# Editing an antibody Fv against PTS transporter subunit EIIB

The target was PTS transporter subunit EIIB from Reinekea.

Target sequence: MPEGGVAAEPADSVQPTAASPEHQQRASALLQELGGKDNVIGVLACATSRLRIELRQETQLDDTVLKTLGVTHVMKISDQVVHLLMGEQAADTEQALQSLLA

Starting Fv, numbered sequentially along each chain: VH: QVQLVQSGAEVKKPGASVKVSCKASGYTFTSHEMNWVRQATGQGLEWMGGMFLLDGWTGYAQKFQGRVTMTTNTAISTAYMELSSLRSEDTAVYYCVRPPNGPRGGDGGDWTAPWGQGTLVTVSS VL: QSVLTQPPSASGTPGQRVTISCSGSSSNIEDSDVSWYQQLPGTAPKLLIYSNSKRASGVPDRFSGSKSGTSASLAIGGLQSEDEADYYCAAEYYDDNWYTVFGGGTRLTVL

All structures and outcomes here are unverified predictions, computed rather than measured.

## Step 1: heavy-chain D55Y, P100K and R104H

As a result of heavy-chain D55Y, P100K and R104H, predicted affinity fell sharply. In CDR-H2, D55 had formed a salt bridge with target R52 and a hydrogen bond with H83. In CDR-H3, P100 had bonded backbone to backbone with target A47, and R104 had lain against E94 and Q98. The variant could not be placed reliably on the target. Losing the acid beside R52 was a plausible cause, though not an isolated one. The starting design was kept.

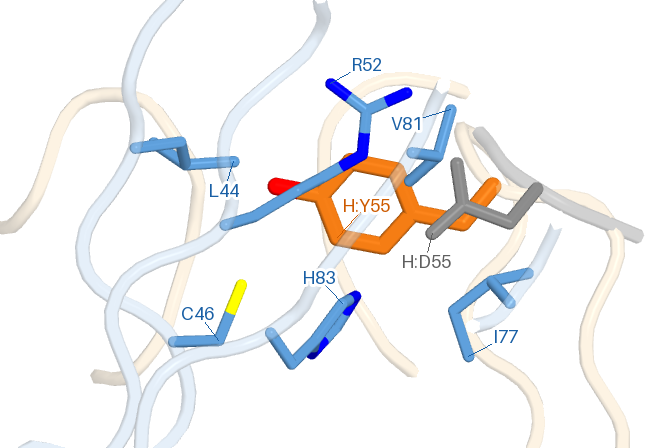
Heavy-chain D55Y laid onto the earlier pose, with the old side chain gray, the new one orange and target residues, including R52, I77 and H83, blue. Dashes in these pictures mark polar contacts in a single prediction; the text counts only contacts that most of the models share.

## Step 2: light-chain D33N

With light-chain D33N, the modelled association with the target seemed to improve. This CDR-L1 aspartate had hydrogen-bonded to target T48 and rested against S49, G87 and E88. Asparagine kept that bond and added bonds to the backbone of T48 and E88. An amide can donate hydrogen bonds and carries no charge to repel E88, which probably explained the gain. The edit was carried forward.

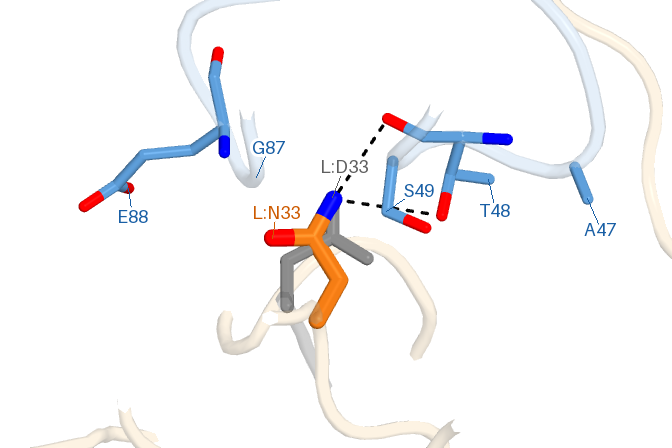
Light-chain D33N with target T48, S49, G87 and E88.

## Step 3: heavy-chain N101E and W111I

Heavy-chain N101E and W111I, both in CDR-H3, improved predicted affinity for the target. N101 had no stable contact by this point, and glutamate only grazed target A47 and T48. W111 had leaned on T48, whereas isoleucine made no lasting contact. Light-chain W98 also lost touch with target R50. These contacts did not explain the gain. Both edits joined the best design so far.

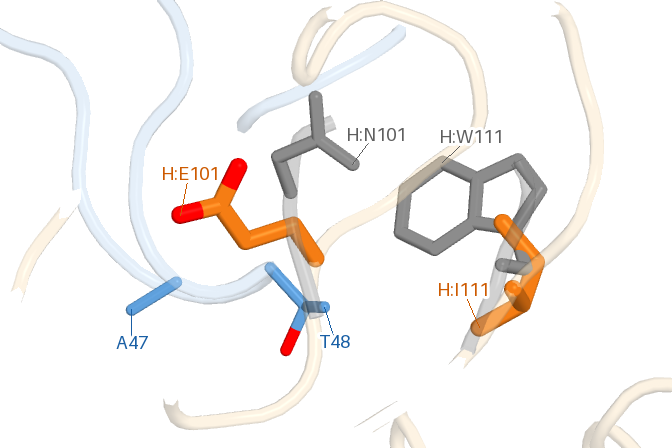
Heavy-chain N101E and W111I with target A47 and T48.

## Step 4: heavy-chain F29L and H32Y, light-chain N33T

Introducing heavy-chain F29L and H32Y with light-chain N33T left predicted affinity about the same. In CDR-H1, position 29 stayed off the interface, while Y32 gained contact with target L44. Light-chain T33 lay against target S49, G87 and E88 without the asparagine's hydrogen bonds. The binder moved, and heavy-chain F52 left target R50, M75 and I77. Gains and losses may have cancelled, and none of the edits was kept.

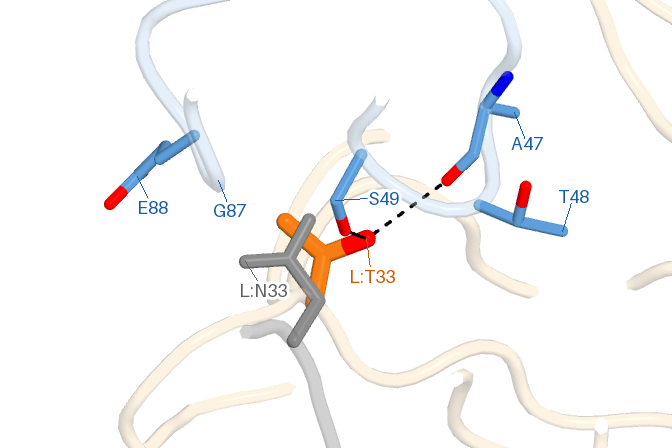
Light-chain N33T with target T48, S49, G87 and E88.

## Step 5: light-chain S53R and W98F

As a result of light-chain S53R and W98F, computed affinity decreased. In CDR-L2, arginine replaced a serine with no stable contact and formed a salt bridge with target E88. In CDR-L3, W98 had rested on target M75, and phenylalanine reached R50, H83 and L85 as well. However, the binder settled differently, with heavy-chain F52 trading target R50, M75 and I77 for C46 and R52. The new contacts apparently did not compensate, and both edits were dropped.

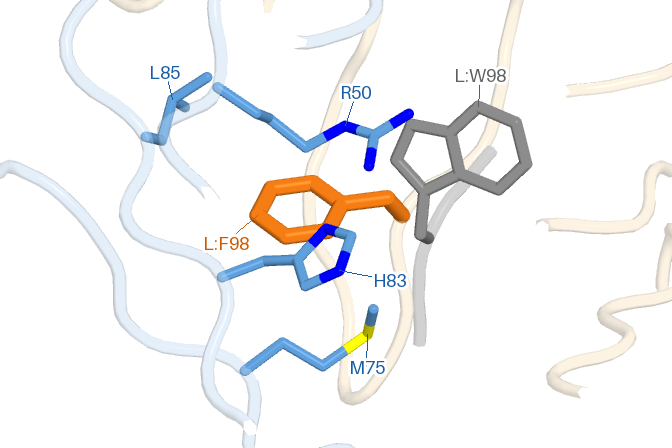
Light-chain W98F with target R50, M75, H83 and L85, the old binder laid onto the new pose.

## Step 6: light-chain W98F

With light-chain W98F alone, the predicted association seemed to deteriorate. F98 again spread from target M75 to R50, H83 and L85, the binder again moved, and heavy-chain F52 again lost R50, M75 and I77. This edit was therefore enough to cause a decline. The larger tryptophan may have supported an arrangement that seated F52 on the target's strands. W98 stayed.

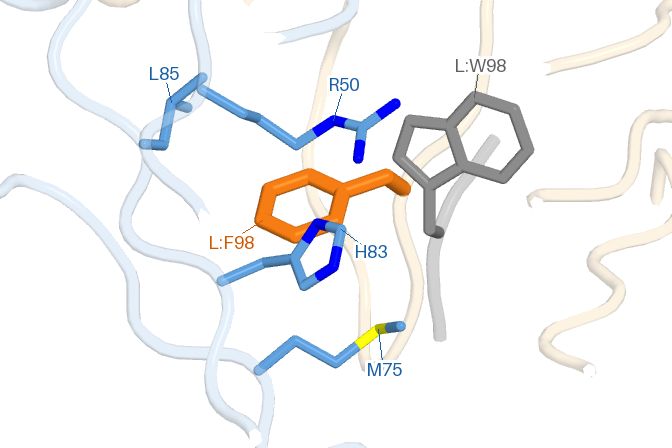
Light-chain W98F with target R50, M75, H83 and L85.

## Step 7: heavy-chain D55E and light-chain Y94H

Heavy-chain D55E and light-chain Y94H greatly weakened predicted affinity. The longer acid preserved the salt bridge with target R52 and the bond to H83, and also reached V81. In CDR-L3, histidine gave up the tyrosine's contacts with target H73 and M75 and met L85 instead. The binder shifted, and light-chain D31 lost a hydrogen bond to H73. Either the extra length or the smaller ring could have been responsible. Neither edit was kept.

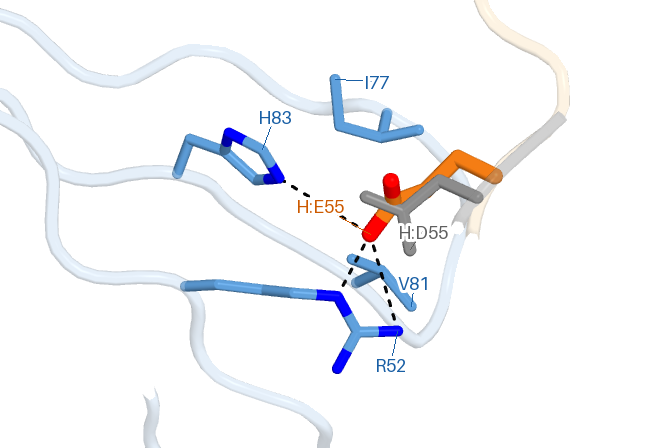
Heavy-chain D55E with target R52, I77, V81 and H83.

## Step 8: light-chain N33T, Y50Q and S51A

Introducing light-chain N33T, Y50Q and S51A raised predicted affinity. T33 lost the asparagine's bonds to the target backbone but this time kept a hydrogen bond to T48. Framework Y50 had only brushed T48, and glutamine settled against it. In CDR-L2, A51 replaced the serine's hydrogen bond to T48 with a nonpolar contact. Light-chain D31 also gained a backbone bond with target G87. Threonine has both a hydroxyl and a methyl group, so these mixed surroundings may have suited T48. All three edits were carried forward, with the credit unresolved.

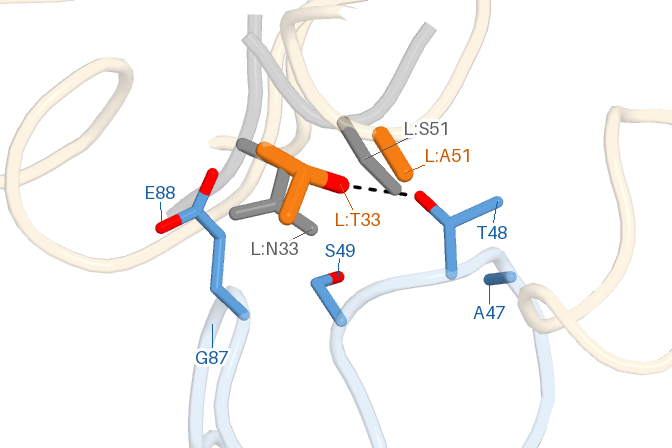
Light-chain N33T and S51A with target T48, S49, G87 and E88.

## Step 9: heavy-chain P100I and light-chain N52T

As a result of heavy-chain P100I and light-chain N52T, modelled affinity decreased. P100 now only skimmed target A47 and T48, and isoleucine made firmer contact with T48. In CDR-L2, T52 retained the asparagine's hydrogen bond to target E88. Light-chain K67 gained a salt bridge with E88, but light-chain D31 lost its backbone bond with G87. That loss, or a looser CDR-H3 without proline, may have outweighed the gains. Both edits were dropped.

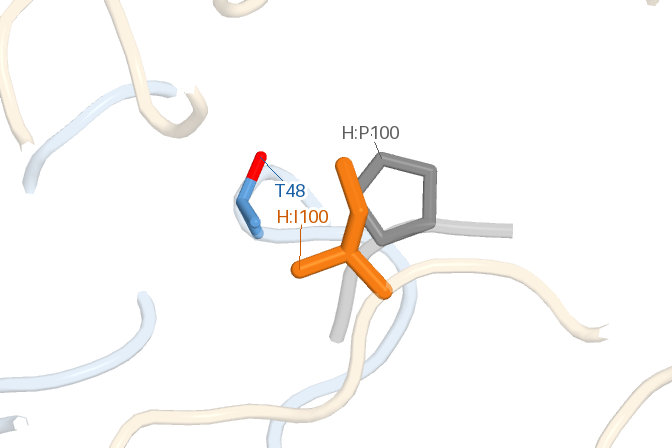
Heavy-chain P100I with target T48, the old binder laid onto the new pose.

## Step 10: heavy-chain G102A and light-chain W98R

With heavy-chain G102A and light-chain W98R, the computed association seemed to weaken. In CDR-H3, G102 had grazed target A45, A47 and T48, and alanine made a backbone bond with A47. R98 still touched target M75 but put a positive charge beside R50. Heavy-chain F52 lost R50 and I77, as it had with W98F, and the light-chain D31 bond to G87 disappeared. Repulsion and the missing tryptophan were likely contributors, though not separable from G102A. Neither edit was kept.

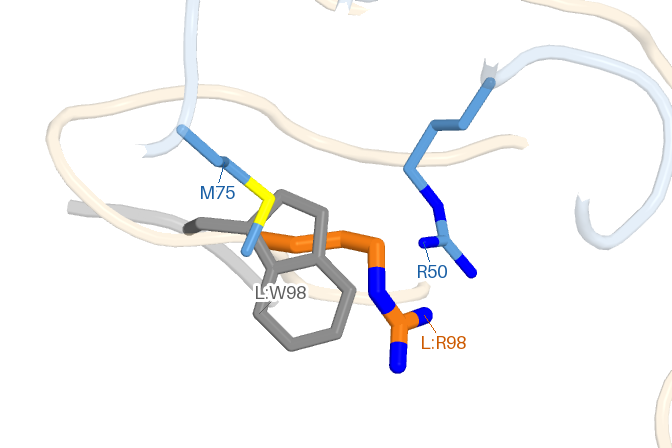
Light-chain W98R with target R50 and M75.

## Step 11: light-chain S32R

Light-chain S32R, in CDR-L1, sharply weakened predicted affinity. Serine had lightly touched target S49, L85 and G87, while arginine only skimmed T72 and L85 and formed no salt bridge. The binder was displaced, breaking the light-chain contacts of D31 with target G87 and of A51 with T48. There was probably too little room for a long, charged side chain. S32 stayed.

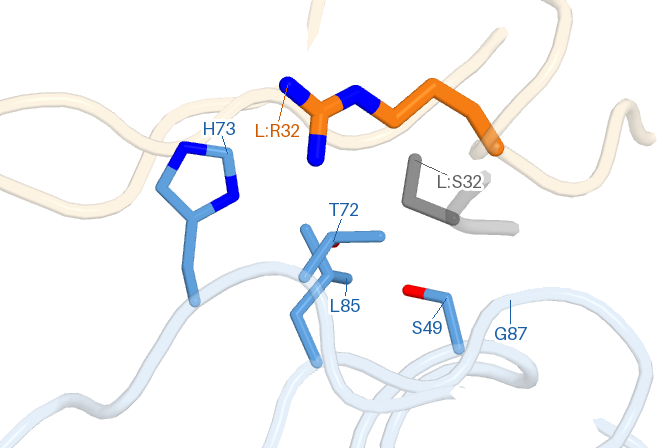
Light-chain S32R with target S49, T72, L85 and G87.

## Step 12: heavy-chain E101G

Introducing heavy-chain E101G lowered predicted affinity. Both residues made only faint contact with target A47 and T48. Elsewhere in the heavy chain, P103 gained target L44, and F52 exchanged R50 and I77 for C46 and R52. The effect seemed indirect, perhaps because glycine made CDR-H3 more flexible. E101 stayed.

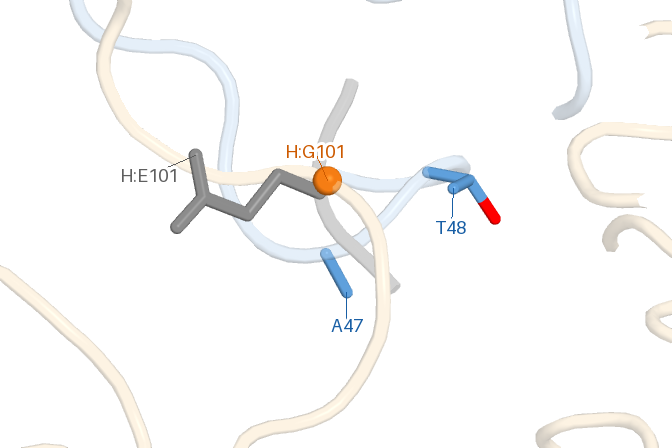
Heavy-chain E101G with target A47 and T48, the old binder laid onto the new pose.

## Step 13: heavy-chain G102D and light-chain Y99Q

As a result of heavy-chain G102D and light-chain Y99Q, predicted affinity increased. Where glycine had made only glancing contacts, aspartate rested against target T48 and the helix residue A91, without a salt bridge. Position 99 in CDR-L3 had no stable target contact before or after. The added contact at 102 was the visible explanation, but an indirect effect of Q99 remained possible. Both edits joined the best design so far.

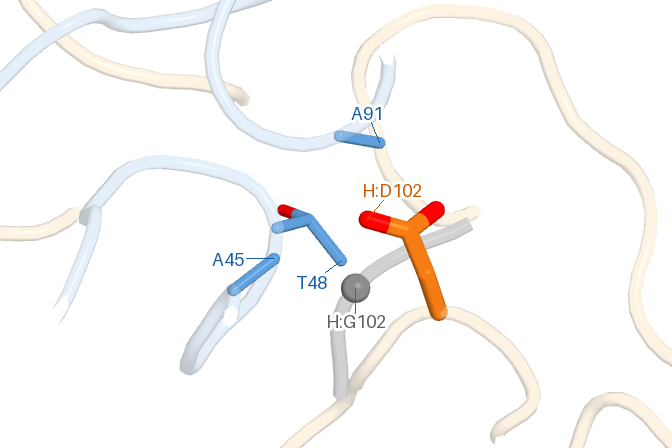
Heavy-chain G102D with target A45, T48 and A91.

## Step 14: heavy-chain S31R and F52N

With heavy-chain S31R and F52N, the modelled association seemed to deteriorate. Position 31 in CDR-H1 made no lasting contact as either residue. In CDR-H2, F52 had covered target R50, M75, I77 and H83, whereas asparagine only brushed H83, and the binder moved. A small polar group was probably a poor substitute for a ring on this partly hydrophobic surface. Both edits were dropped.

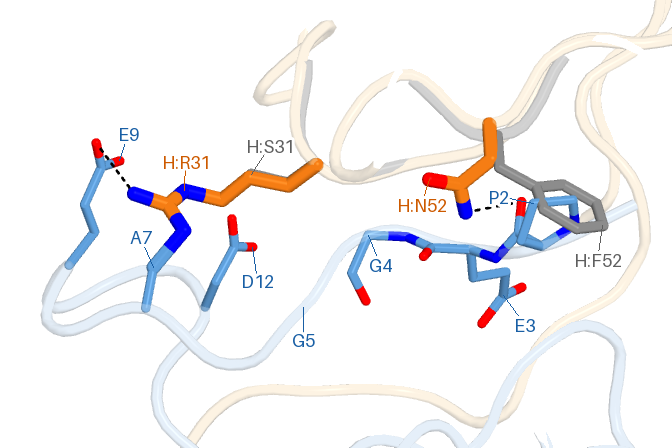
Heavy-chain F52N and S31R with target residues including P2, E3, E9 and D12, the old binder laid onto the new pose.

## Step 15: heavy-chain E33R

Heavy-chain E33R, in CDR-H1, weakened predicted affinity. The glutamate's salt bridge with target R50 was lost, and arginine lay against A47 instead. Heavy-chain E101 gained bonds to the backbone of A47 and T48, but heavy-chain F52 lost target M75 and I77, and W57 lost I77. Reversing the charge opposite R50 probably unsettled this neighbouring patch as well. E33 stayed.

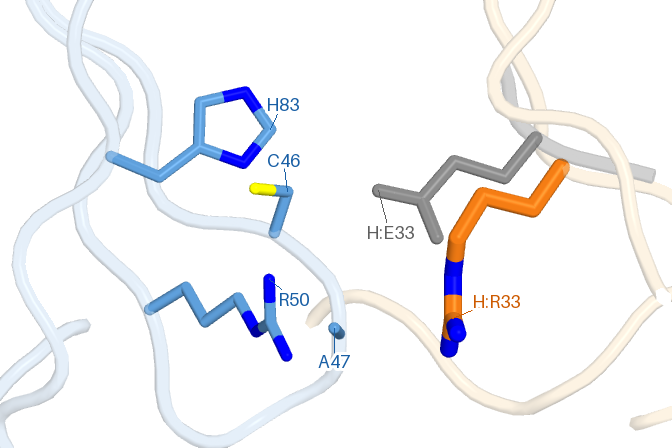
Heavy-chain E33R with target C46, A47, R50 and H83.

## Step 16: heavy-chain P100I

Introducing heavy-chain P100I alone lowered predicted affinity steeply. Isoleucine again made closer contact with target T48 than proline had, but the binder shifted. Heavy-chain R104 left target L44 for A91 and a salt bridge with D92, while heavy-chain D102 came near the like-charged target E94. Every variant lacking P100 had fared worse, suggesting that its rigid ring shaped the loop. It was retained.

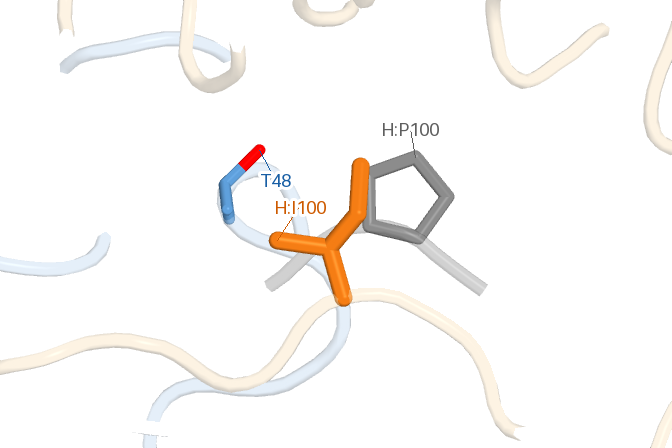
Heavy-chain P100I with target T48.

## Step 17: light-chain D31E and S32R

As a result of light-chain D31E and S32R, predicted affinity fell sharply. D31 had rested on target T72 and bonded through its backbone to G87, while S32 had lightly touched S49, L85 and G87. No dependable placement emerged with the two longer side chains. S32R had already been damaging alone, so the share due to D31E was unknown. Neither edit was kept.

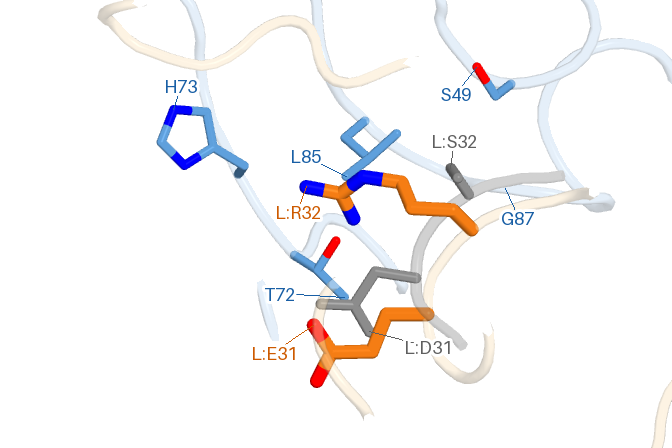
Light-chain D31E and S32R laid onto the earlier pose, with target S49, T72, H73, L85 and G87.

## Step 18: heavy-chain L54K and light-chain A51P

With heavy-chain L54K and light-chain A51P, the computed association seemed to weaken. In CDR-H2, lysine touched target R52 as leucine had, but brought a like charge to it. Light-chain P51 kept contact with target T48, and Q50 gained hydrogen bonds to T48 and the A47 backbone. In the heavy chain, D55 no longer lay snugly against R52, and R104 lost target L44. Repulsion was a plausible cause, although the proline could have contributed. Both edits were dropped.

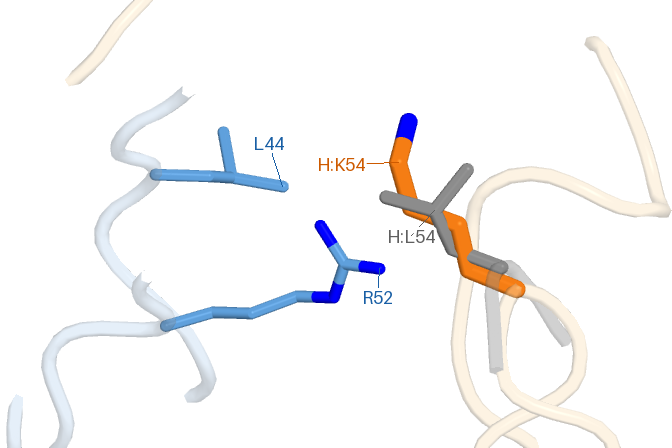
Heavy-chain L54K with target L44 and R52.

## What this target wants from a binder

The best design came from step 13. It carried heavy-chain N101E, G102D and W111I and light-chain D33T, Y50Q, S51A and Y99Q. It was predicted to bind far better than the start, with a confidently modelled interface.

Final sequence: VH: QVQLVQSGAEVKKPGASVKVSCKASGYTFTSHEMNWVRQATGQGLEWMGGMFLLDGWTGYAQKFQGRVTMTTNTAISTAYMELSSLRSEDTAVYYCVRPPEDPRGGDGGDITAPWGQGTLVTVSS VL: QSVLTQPPSASGTPGQRVTISCSGSSSNIEDSTVSWYQQLPGTAPKLLIQANSKRASGVPDRFSGSKSGTSASLAIGGLQSEDEADYYCAAEYYDDNWQTVFGGGTRLTVL

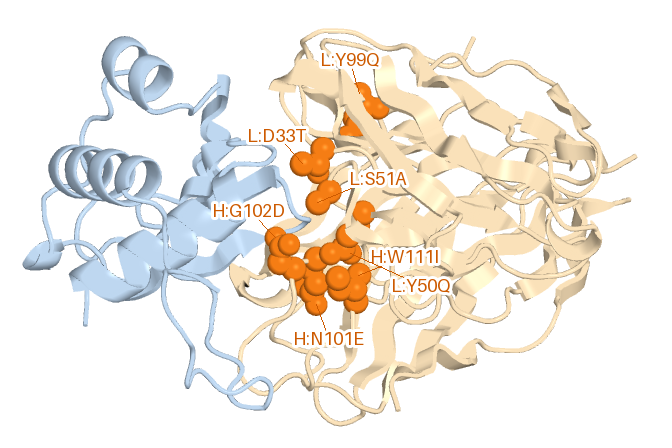
The final complex, with the target pale blue, the binder pale orange and side chains that differ from the start as orange spheres.

The predictions favored acids opposite the target's arginines: heavy-chain E33 and light-chain E92 at R50, and heavy-chain D55 at R52. They favored aromatic cover over the strand surface around target M75 and I77, supplied by heavy-chain F52 and W57 and light-chain Y94 and W98, with nonpolar heavy-chain L54 beside R52.

Around target T48, G87 and E88, they favored neutral, mostly compact light-chain residues: asparagine or threonine at 33, Q50 with A51, a small S32 and a hydrogen-bond donor at 52. Light-chain D31 supplied the backbone bond to G87. In heavy-chain CDR-H3, they favored proline at 100 and glutamate over glycine at 101, with D102 reaching target T48 and A91 and R104 resting on L44.

The predictions argued against positive charge near target R50 or R52, arginine at light-chain 32, and replacing heavy-chain P100, heavy-chain F52 or light-chain W98. New contacts were often of no benefit when they came with a displaced binder or a disturbed aromatic patch.